Client: Which surface of the target does this nanobody cover?

Consultant: It covers a short helix near the start of the chain, the loop after it, and a later helix with its closing turn. The target is a conserved phage C-terminal domain-containing protein from Adlercreutzia equolifaciens. All structures and binding effects here are computed, not measured.

Client: The target sequence is: QEQETRPAEPPEPSVFDVAEPSDEDVRRVVSCINRVARKRLSADTPSVREPIAIRLAQGRTVDELCSVATCKARQWAGWEQAKARLVPKTLFGRKFDEYLADAEEGGGSDAEDERYSGAW

The starting nanobody is: QVQLVESGGGLVQAGGSLRLSCAASGRNFEVARMGWFRQAPGKERDIVAAIYLLNGRTYYADSVKGRFTISRDNAKNTVYLQMNSLKPEDTAVYYCNALFVDDDGFTLQRSWGQGTQVTVSS

Backbone model:
Amino acid sequence: QEQETRPAEPPEPSVFDVAEPSDEDVRRVVSCINRVARKRLSADTPSVREPIAIRLAQGRTVDELCSVATCKARQWAGWEQAKARLVPKTLFGRKFDEYLADAEEGGGSDAEDERYSGAW
Amino acid sequence: QVQLVESGGGLVQAGGSLRLSCAASGRNFEVARMGWFRQAPGKERDIVAAIYLLNGRTYYADSVKGRFTISRDNAKNTVYLQMNSLKPEDTAVYYCNALFVDDDGFTLQRSWGQGTQVTVSS
Repeated sequence: QEQETRPAEPPEPSVFDVAEPSDEDVRRVVSCINRVARKRLSADTPSVREPIAIRLAQGRTVDELCSVATCKARQWAGWEQAKARLVPKTLFGRKFDEYLADAEEGGGSDAEDERYSGAW
Repeated sequence: QVQLVESGGGLVQAGGSLRLSCAASGRNFEVARMGWFRQAPGKERDIVAAIYLLNGRTYYADSVKGRFTISRDNAKNTVYLQMNSLKPEDTAVYYCNALFVDDDGFTLQRSWGQGTQVTVSS
């Protein structure tokens, strides 16, 4: 039997990760999105918080969610309209499994190819 | 709405074993995580173990690692807590907890069971 939750060395927030999605972990994901997508999202906004909380409750990690955000922020960097899409509802919604798989494969293959392959 | 039905508590001598079960039921829900919490007299409710139903990952409190095992029935939204090598300090009311996504697919909800007493005598 292996333990999935890996408490880091911080003070006891790991109990919150298991009992319910941790406010600290939600804030960490929001901070990551704000950094990589140059946004000012608030973890107190339900439309921001809920998609993150659902994925954490399903057992996804902060690192996995941040990998998706980072990958998409890079892939969509040259696409001005994409800024509105770098939000939790899009990143962690219906296409989340696809986006996570893409981030785990190194990112950028299909989405960047689609953006540039026919644009010119 | 998810309803939780617990069973398996009781009185056991130190060193003994018990197996708790918790079944989740209700309409149009997807359970994300189930777990066990316990509350000893005069104390707050503390996490014991949890299992994430998407991938089967588990969590255990340090005080129960190696003695307790959480598991699931893959055919049902049911989890079990196998409690071995029980100690008097494991005496508590044990509560099942579920985190689930509502039938709209966008709202995270929680449900608690009624609790089952576990008493470990020395």

Numbering each chain sequentially, where do they meet?

Consultant: The binder's CDR1 loop bridges both helices, and its framework rests against target Val18 and Ala19. CDR2 covers target Ala57 through Gly59, while CDR3 lies along the later helix and reaches target Glu20. This design is our reference until a variant beats it.

Client: Round one swaps binder Ala32 to Thr and Arg57 to Asn. What happens?

Consultant: Computed binding goes down. Ala32 sits against target Ala57 and Gln58, and Arg57 hydrogen-bonds to the target's Gly59 backbone. The variant cannot be placed reliably, so its contacts are unknown.

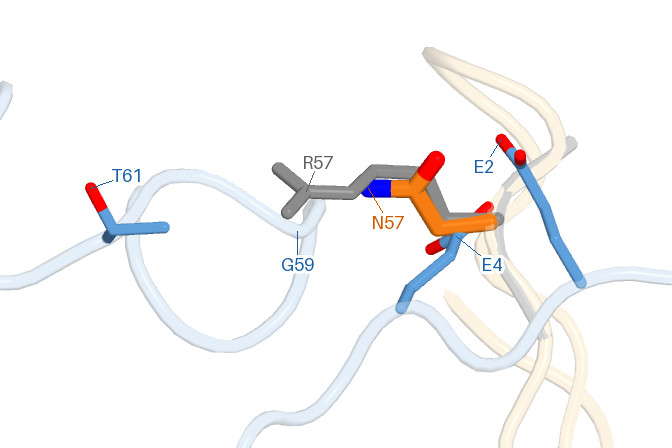
Arg57 to Asn, overlaid on the reference pose, with the old side chain gray, the new orange, and target residues including Gly59 and Thr61 blue. Here and below, any dashes link polar atoms that lie close in one sampled model; the text counts only contacts that most of the models share.

Client: And Arg57 to Asn with Thr58 to Lys?

Consultant: That pair is predicted to diminish binding, and its placement is uncertain. Thr58 has no lasting target contact; the shorter Asn57 may fail to reach target Gly59.

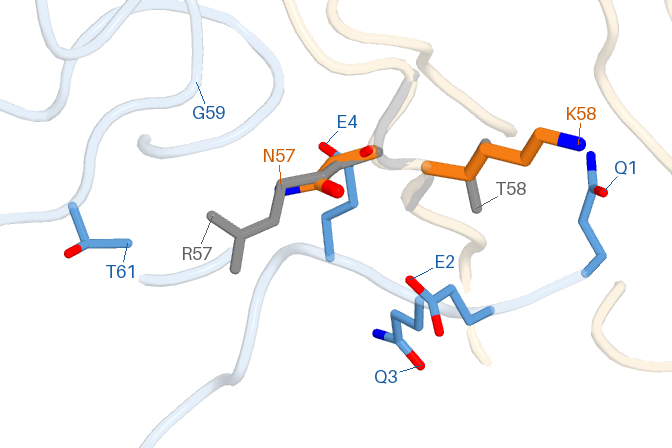
Arg57 to Asn and Thr58 to Lys, overlaid near target Gly59 and Thr61.

Client: What about Thr58 to Tyr with Arg110 to Asn?

Consultant: Computed binding goes down, with no dependable arrangement emerging. Arg110, in CDR3, forms a salt bridge with target Glu20, which neutral asparagine cannot reproduce.

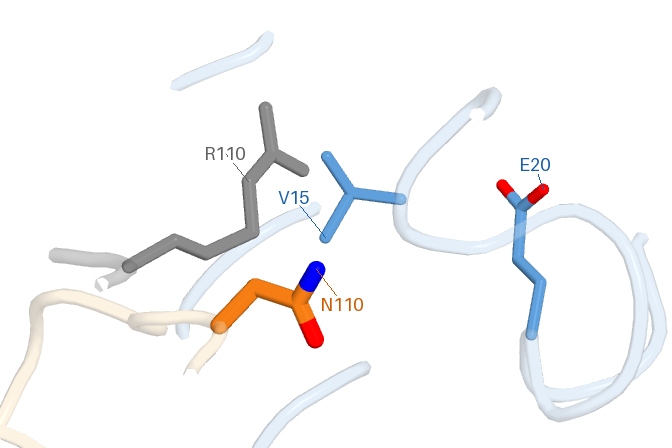
Arg110 to Asn, with target Val15 and Glu20.

Client: Tyr52 to Thr with Arg57 to Asn?

Consultant: These CDR2 swaps are predicted to diminish binding. Tyr52's ring lies across target Ala57, Gln58 and Gly59. Threonine probably covers less, though the new geometry is unresolved.

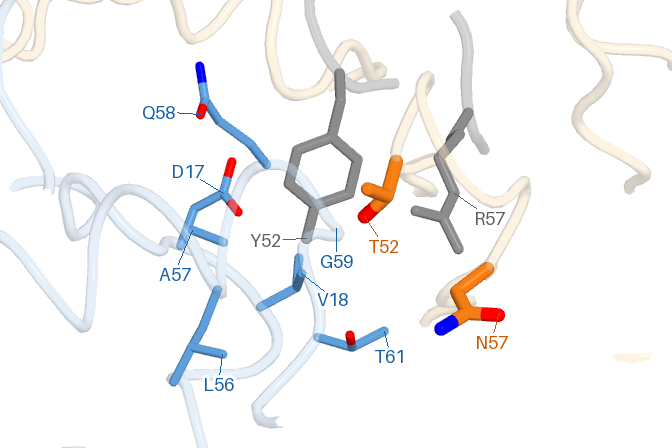
Tyr52 to Thr and Arg57 to Asn, with target Ala57, Gln58 and Gly59.

Client: Tyr52 to Lys with Thr58 to Leu?

Consultant: Again computed binding goes down, without a trustworthy pose. Flexible, charged lysine may be a poor substitute for a flat ring against the helix end.

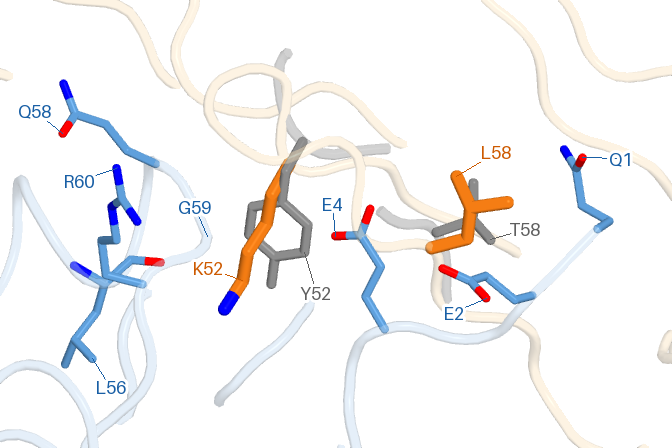
Tyr52 to Lys and Thr58 to Leu, overlaid near target Gln58, Gly59 and Arg60.

Client: Ala32 to Gly with Tyr52 to Gly?

Consultant: This round is predicted to diminish binding. New contacts are unclear, but the glycines remove side chains touching target Ala57 and Gln58 and may loosen both loops.

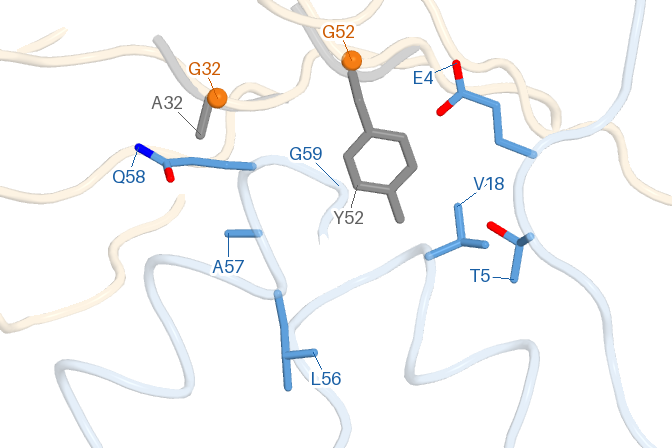
Tyr52 to Gly and Ala32 to Gly, overlaid near target Ala57 and Gln58.

Client: Arg33 to Asn with Gly105 to Thr?

Consultant: Computed binding goes up sharply, making this the reference. In CDR1, Arg33 touches target Val18 and Ala19 and hydrogen-bonds to the latter's backbone. Asn33 keeps that bond and adds one to the target's Ala57 backbone, so a compact amide may suit the space between the helices. Gly105 grazes target Ile54, whereas Thr105 makes no persistent contact.

The binder also shifts, bringing Phe37 onto target Val15, Leu54 onto target Arg60 and Phe106 onto target Pro51. Neither swap can take sole credit.

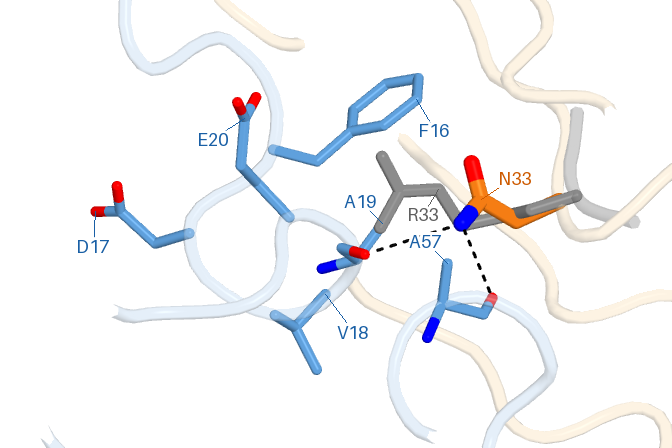
Arg33 to Asn, with target Val18, Ala19 and Ala57.

Client: From there, Phe106 to Tyr with Arg110 to Met?

Consultant: Computed binding goes down. The binder moves, and its ring at 106 leaves target Pro51 and Ile54 for Gly93 and Arg94. Met110 touches target Ser14, giving up the salt bridge. Binder Glu30 pairs with target Arg55 but approaches the like-charged Asp97, and binder Asn33 loses its backbone bonds.

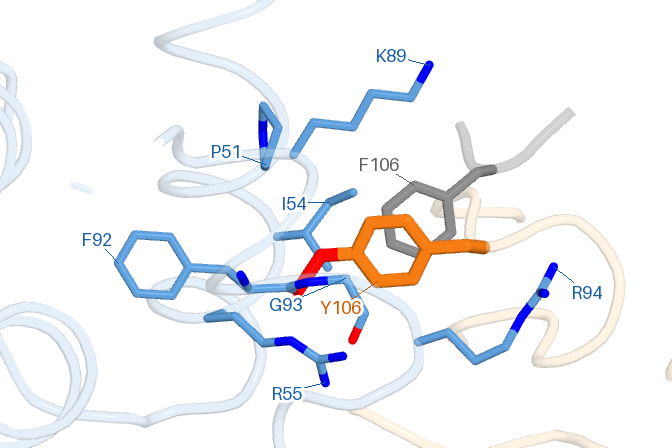
Phe106 to Tyr, with target Pro51, Ile54, Gly93 and Arg94.

Client: Asn33 to Arg with Phe106 to Tyr?

Consultant: Together they are predicted to diminish binding. Arg33 keeps the bond to target Ala19 but not Ala57, while Tyr106 touches target Ile54 but not Pro51. Either loss could matter.

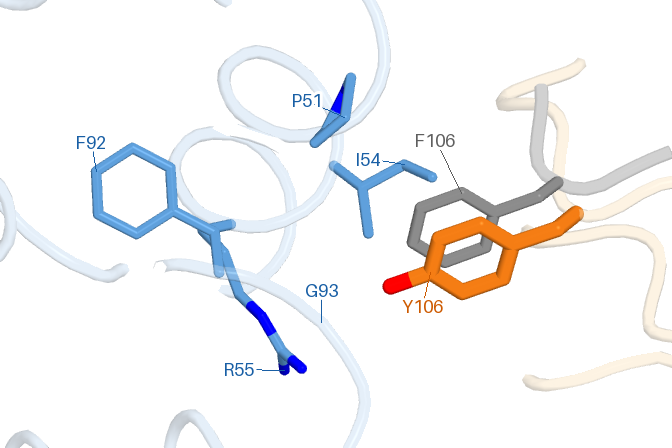
Phe106 to Tyr, with target Pro51 and Ile54.

Client: Ala32 to Leu with Phe106 to Tyr?

Consultant: Computed binding goes down. Leu32 trades target Gln58 for Ile54, and binder Arg57 loses its bond to target Gly59. Tyr106 again misses target Pro51, suggesting that its hydroxyl suits this nonpolar patch poorly.

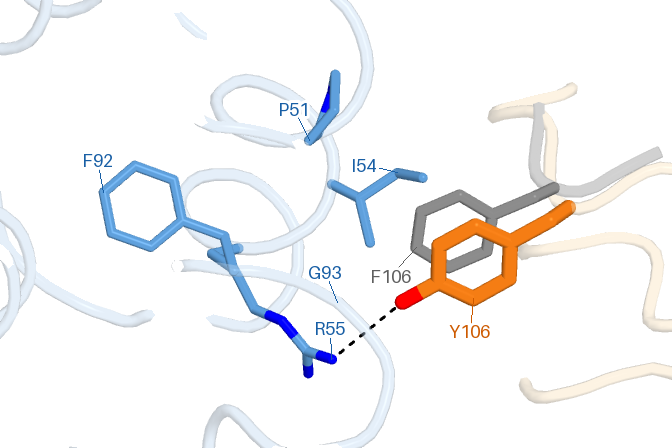
Phe106 to Tyr, with target Pro51, Ile54 and Phe92.

Client: Tyr52 to Arg with Thr107 to Ser?

Consultant: That is predicted to diminish binding greatly, leaving no credible placement. In the reference, Tyr52 covers the helix end and hydrogen-bonds to the target's Val18 backbone, a fit arginine may not match. Thr107 only brushes target Glu50 and Ile54.

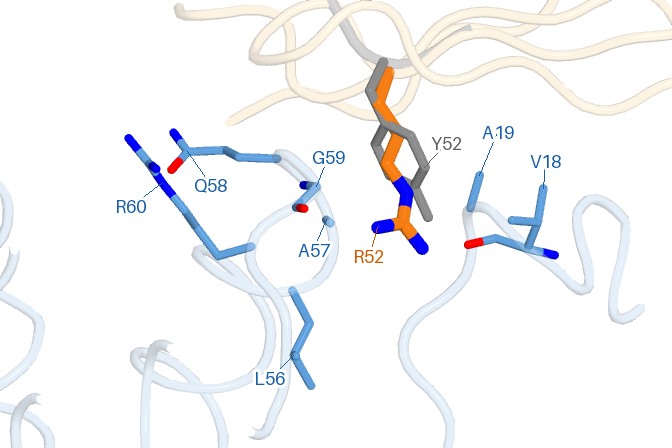
Tyr52 to Arg, overlaid near target Val18, Ala57 and Arg60.

Client: Leu54 to Thr with Thr107 to Lys?

Consultant: Computed binding goes down. Thr54 gains a hydrogen bond to the target's Gln58 backbone, and Lys107 rests against target Glu50. However, Leu54's packing against target Arg60 and Phe106's against target Pro51 disappear, which may outweigh those gains.

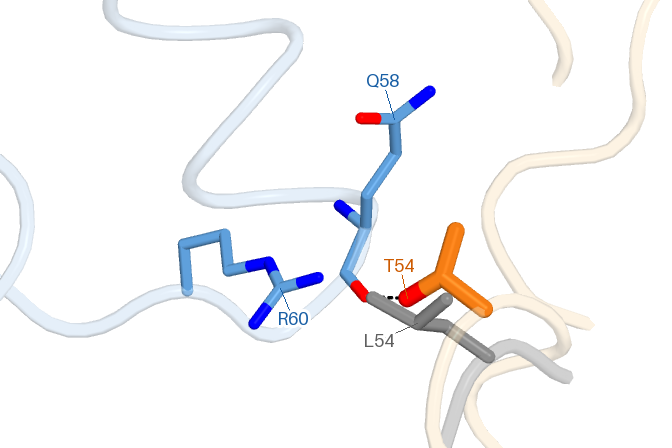
Leu54 to Thr, with target Gln58 and Arg60.

Client: Gly35 to Tyr with Asn55 to Gln?

Consultant: Computed binding goes down steeply. Gly35 has no regular target contact, Asn55 only skims target Gly59, and the new pose is uncertain, so contacts explain little. A bulky ring at 35 might crowd the binding face.

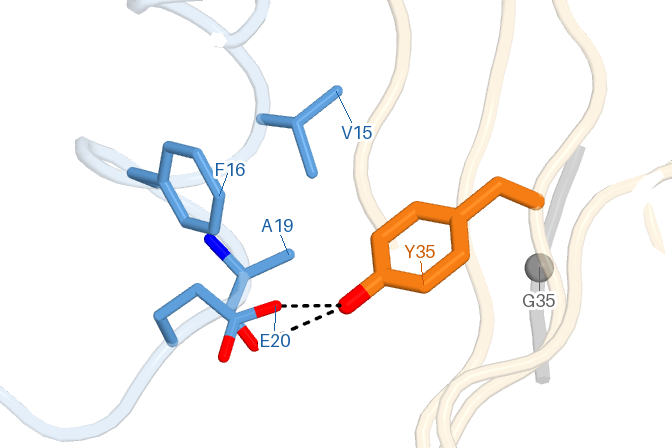
Gly35 to Tyr, with target Val15, Phe16 and Ala19.

Client: Ala32 to Val with Ala50 to Val?

Consultant: These are predicted to diminish binding severely. Ala32 already meets target Ala57 and Gln58, while Ala50 has no consistent partner. Branched side chains may not fit, though no reliable structure confirms this.

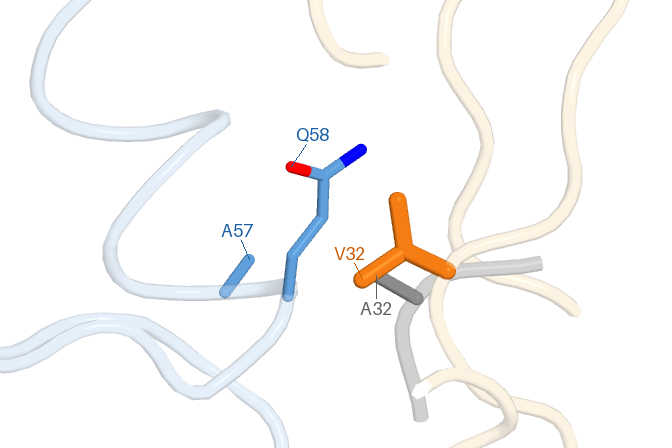
Ala32 to Val, with target Ala57 and Gln58.

Client: Gly35 to Tyr with Arg110 to Tyr?

Consultant: Computed binding goes down a long way, and the complex is poorly defined. Possible crowding at 35 now accompanies loss of the positive charge facing target Glu20.

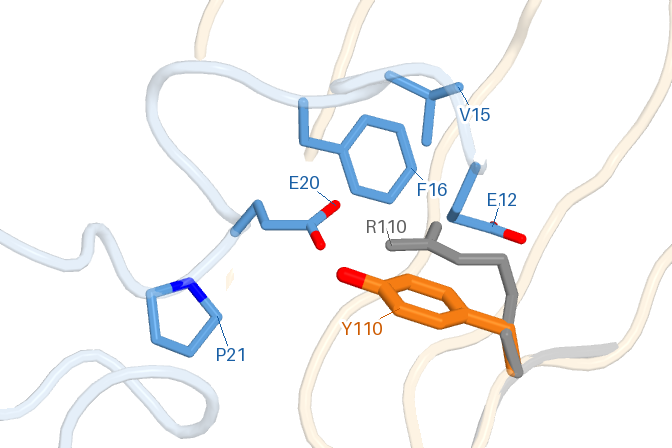
Arg110 to Tyr, overlaid near target Glu20 and Pro21.

Client: Leu53 to Met with Thr58 to Ala?

Consultant: This pair is predicted to boost binding and joins the reference. Neither CDR2 position holds a target contact before or after, so the effect is presumably indirect. Binder Asn33 moves its backbone bond from target Ala19 to Val18, and binder Asn33 and Ala50 both settle against that valine. Meanwhile, Phe37 leaves target Val15 and Leu54 eases off target Arg60.

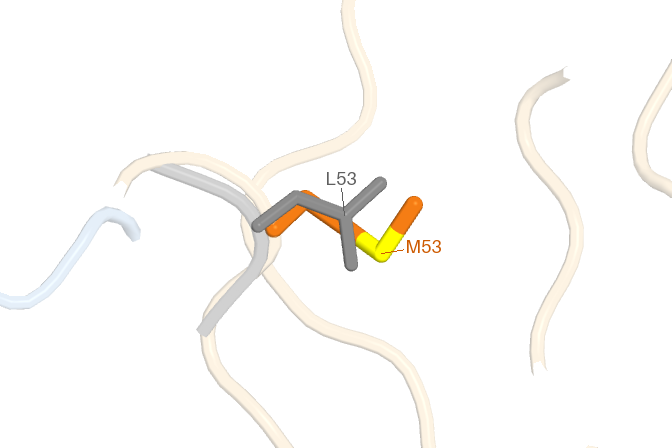
Leu53 to Met, with no target residue near enough to draw.

Client: Tyr59 to Val with Arg110 to Asn?

Consultant: Computed binding goes down. Tyr59 covers target Pro13, Val15 and Val18, while Arg110 engages target Glu20 and the Ala19 backbone. Neither shorter replacement maintains contact. The binder shifts, and Phe37's new packing along target Pro13 through Val15 apparently cannot compensate.

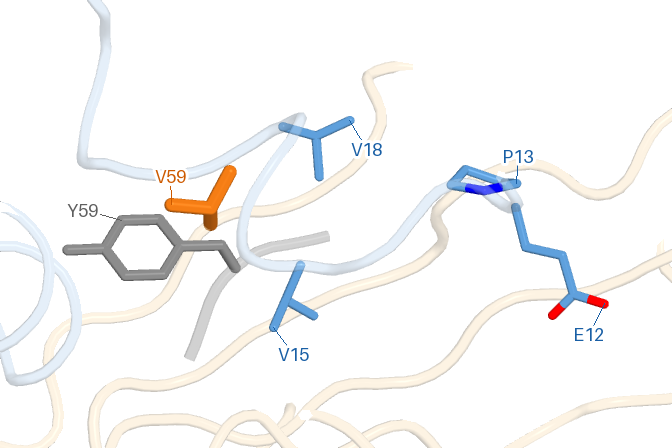
Tyr59 to Val, with target Pro13, Val15 and Val18.

Client: Tyr52 to Phe with Leu54 to Gly?

Consultant: They are predicted to diminish binding greatly. Phe52 still covers the helix end but trades target Val18 for Ala19, and Gly54 merely grazes target Gln58. As the binder repositions, new hydrogen bonds form to target Gln58 and Gly59, but Asn33 loses its bond to target Val18, Arg110 its bond to target Ala19, and Tyr59 its contact with target Val15. The missing hydroxyl or a floppier loop could be responsible.

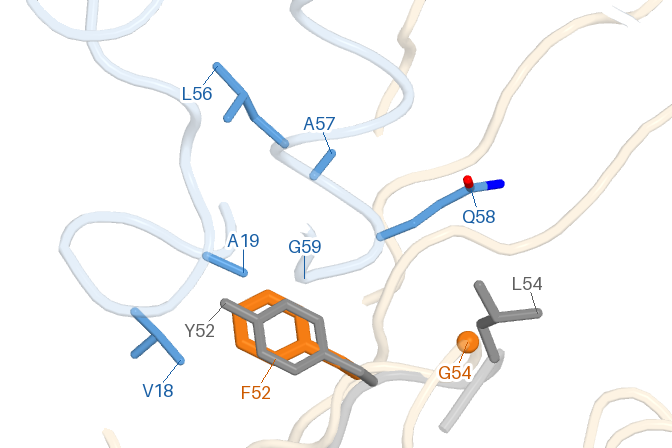
Tyr52 to Phe and Leu54 to Gly, with the old binder overlaid on the new pose near target Val18, Ala19 and Gln58.

Client: Which design comes out best?

Consultant: The one carrying Arg33 to Asn, Leu53 to Met, Thr58 to Ala and Gly105 to Thr. Its computed binding is far above the start's, with moderate confidence in the modelled interface.

Its sequence is: QVQLVESGGGLVQAGGSLRLSCAASGRNFEVANMGWFRQAPGKERDIVAAIYMLNGRAYYADSVKGRFTISRDNAKNTVYLQMNSLKPEDTAVYYCNALFVDDDTFTLQRSWGQGTQVTVSS

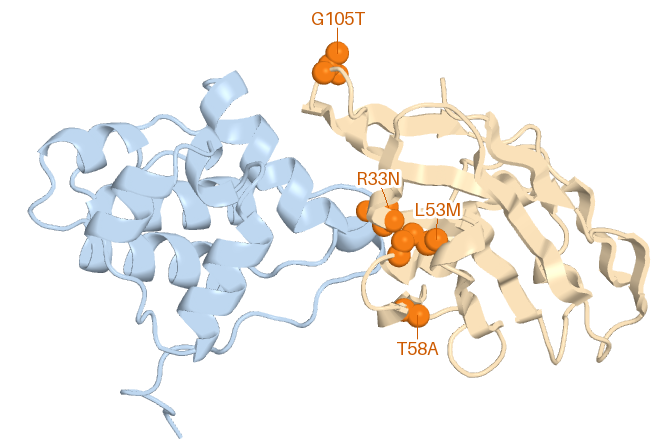
The final complex, target pale blue and binder pale orange, with side chains changed from the start as orange spheres.

Client: So what does this target want from a binder?

Consultant: The predictions favor compact CDR1 residues: Ala32 against the later helix, and Asn33 linking the backbones of target Val18 and Ala57. They favor aromatic cover from Tyr52 over the helix end and Tyr59 over target Pro13, Val15 and Val18. In CDR3, they favor nonpolar Val101, Phe106 and Leu108 around target Ile54, and positive Arg110 opposite target Glu20.

They discourage extra bulk at binder positions 32 and 35, tyrosine at 106, and replacing Tyr52, Arg57 or Arg110. Because every round pairs its swaps, these single-position preferences remain inferences.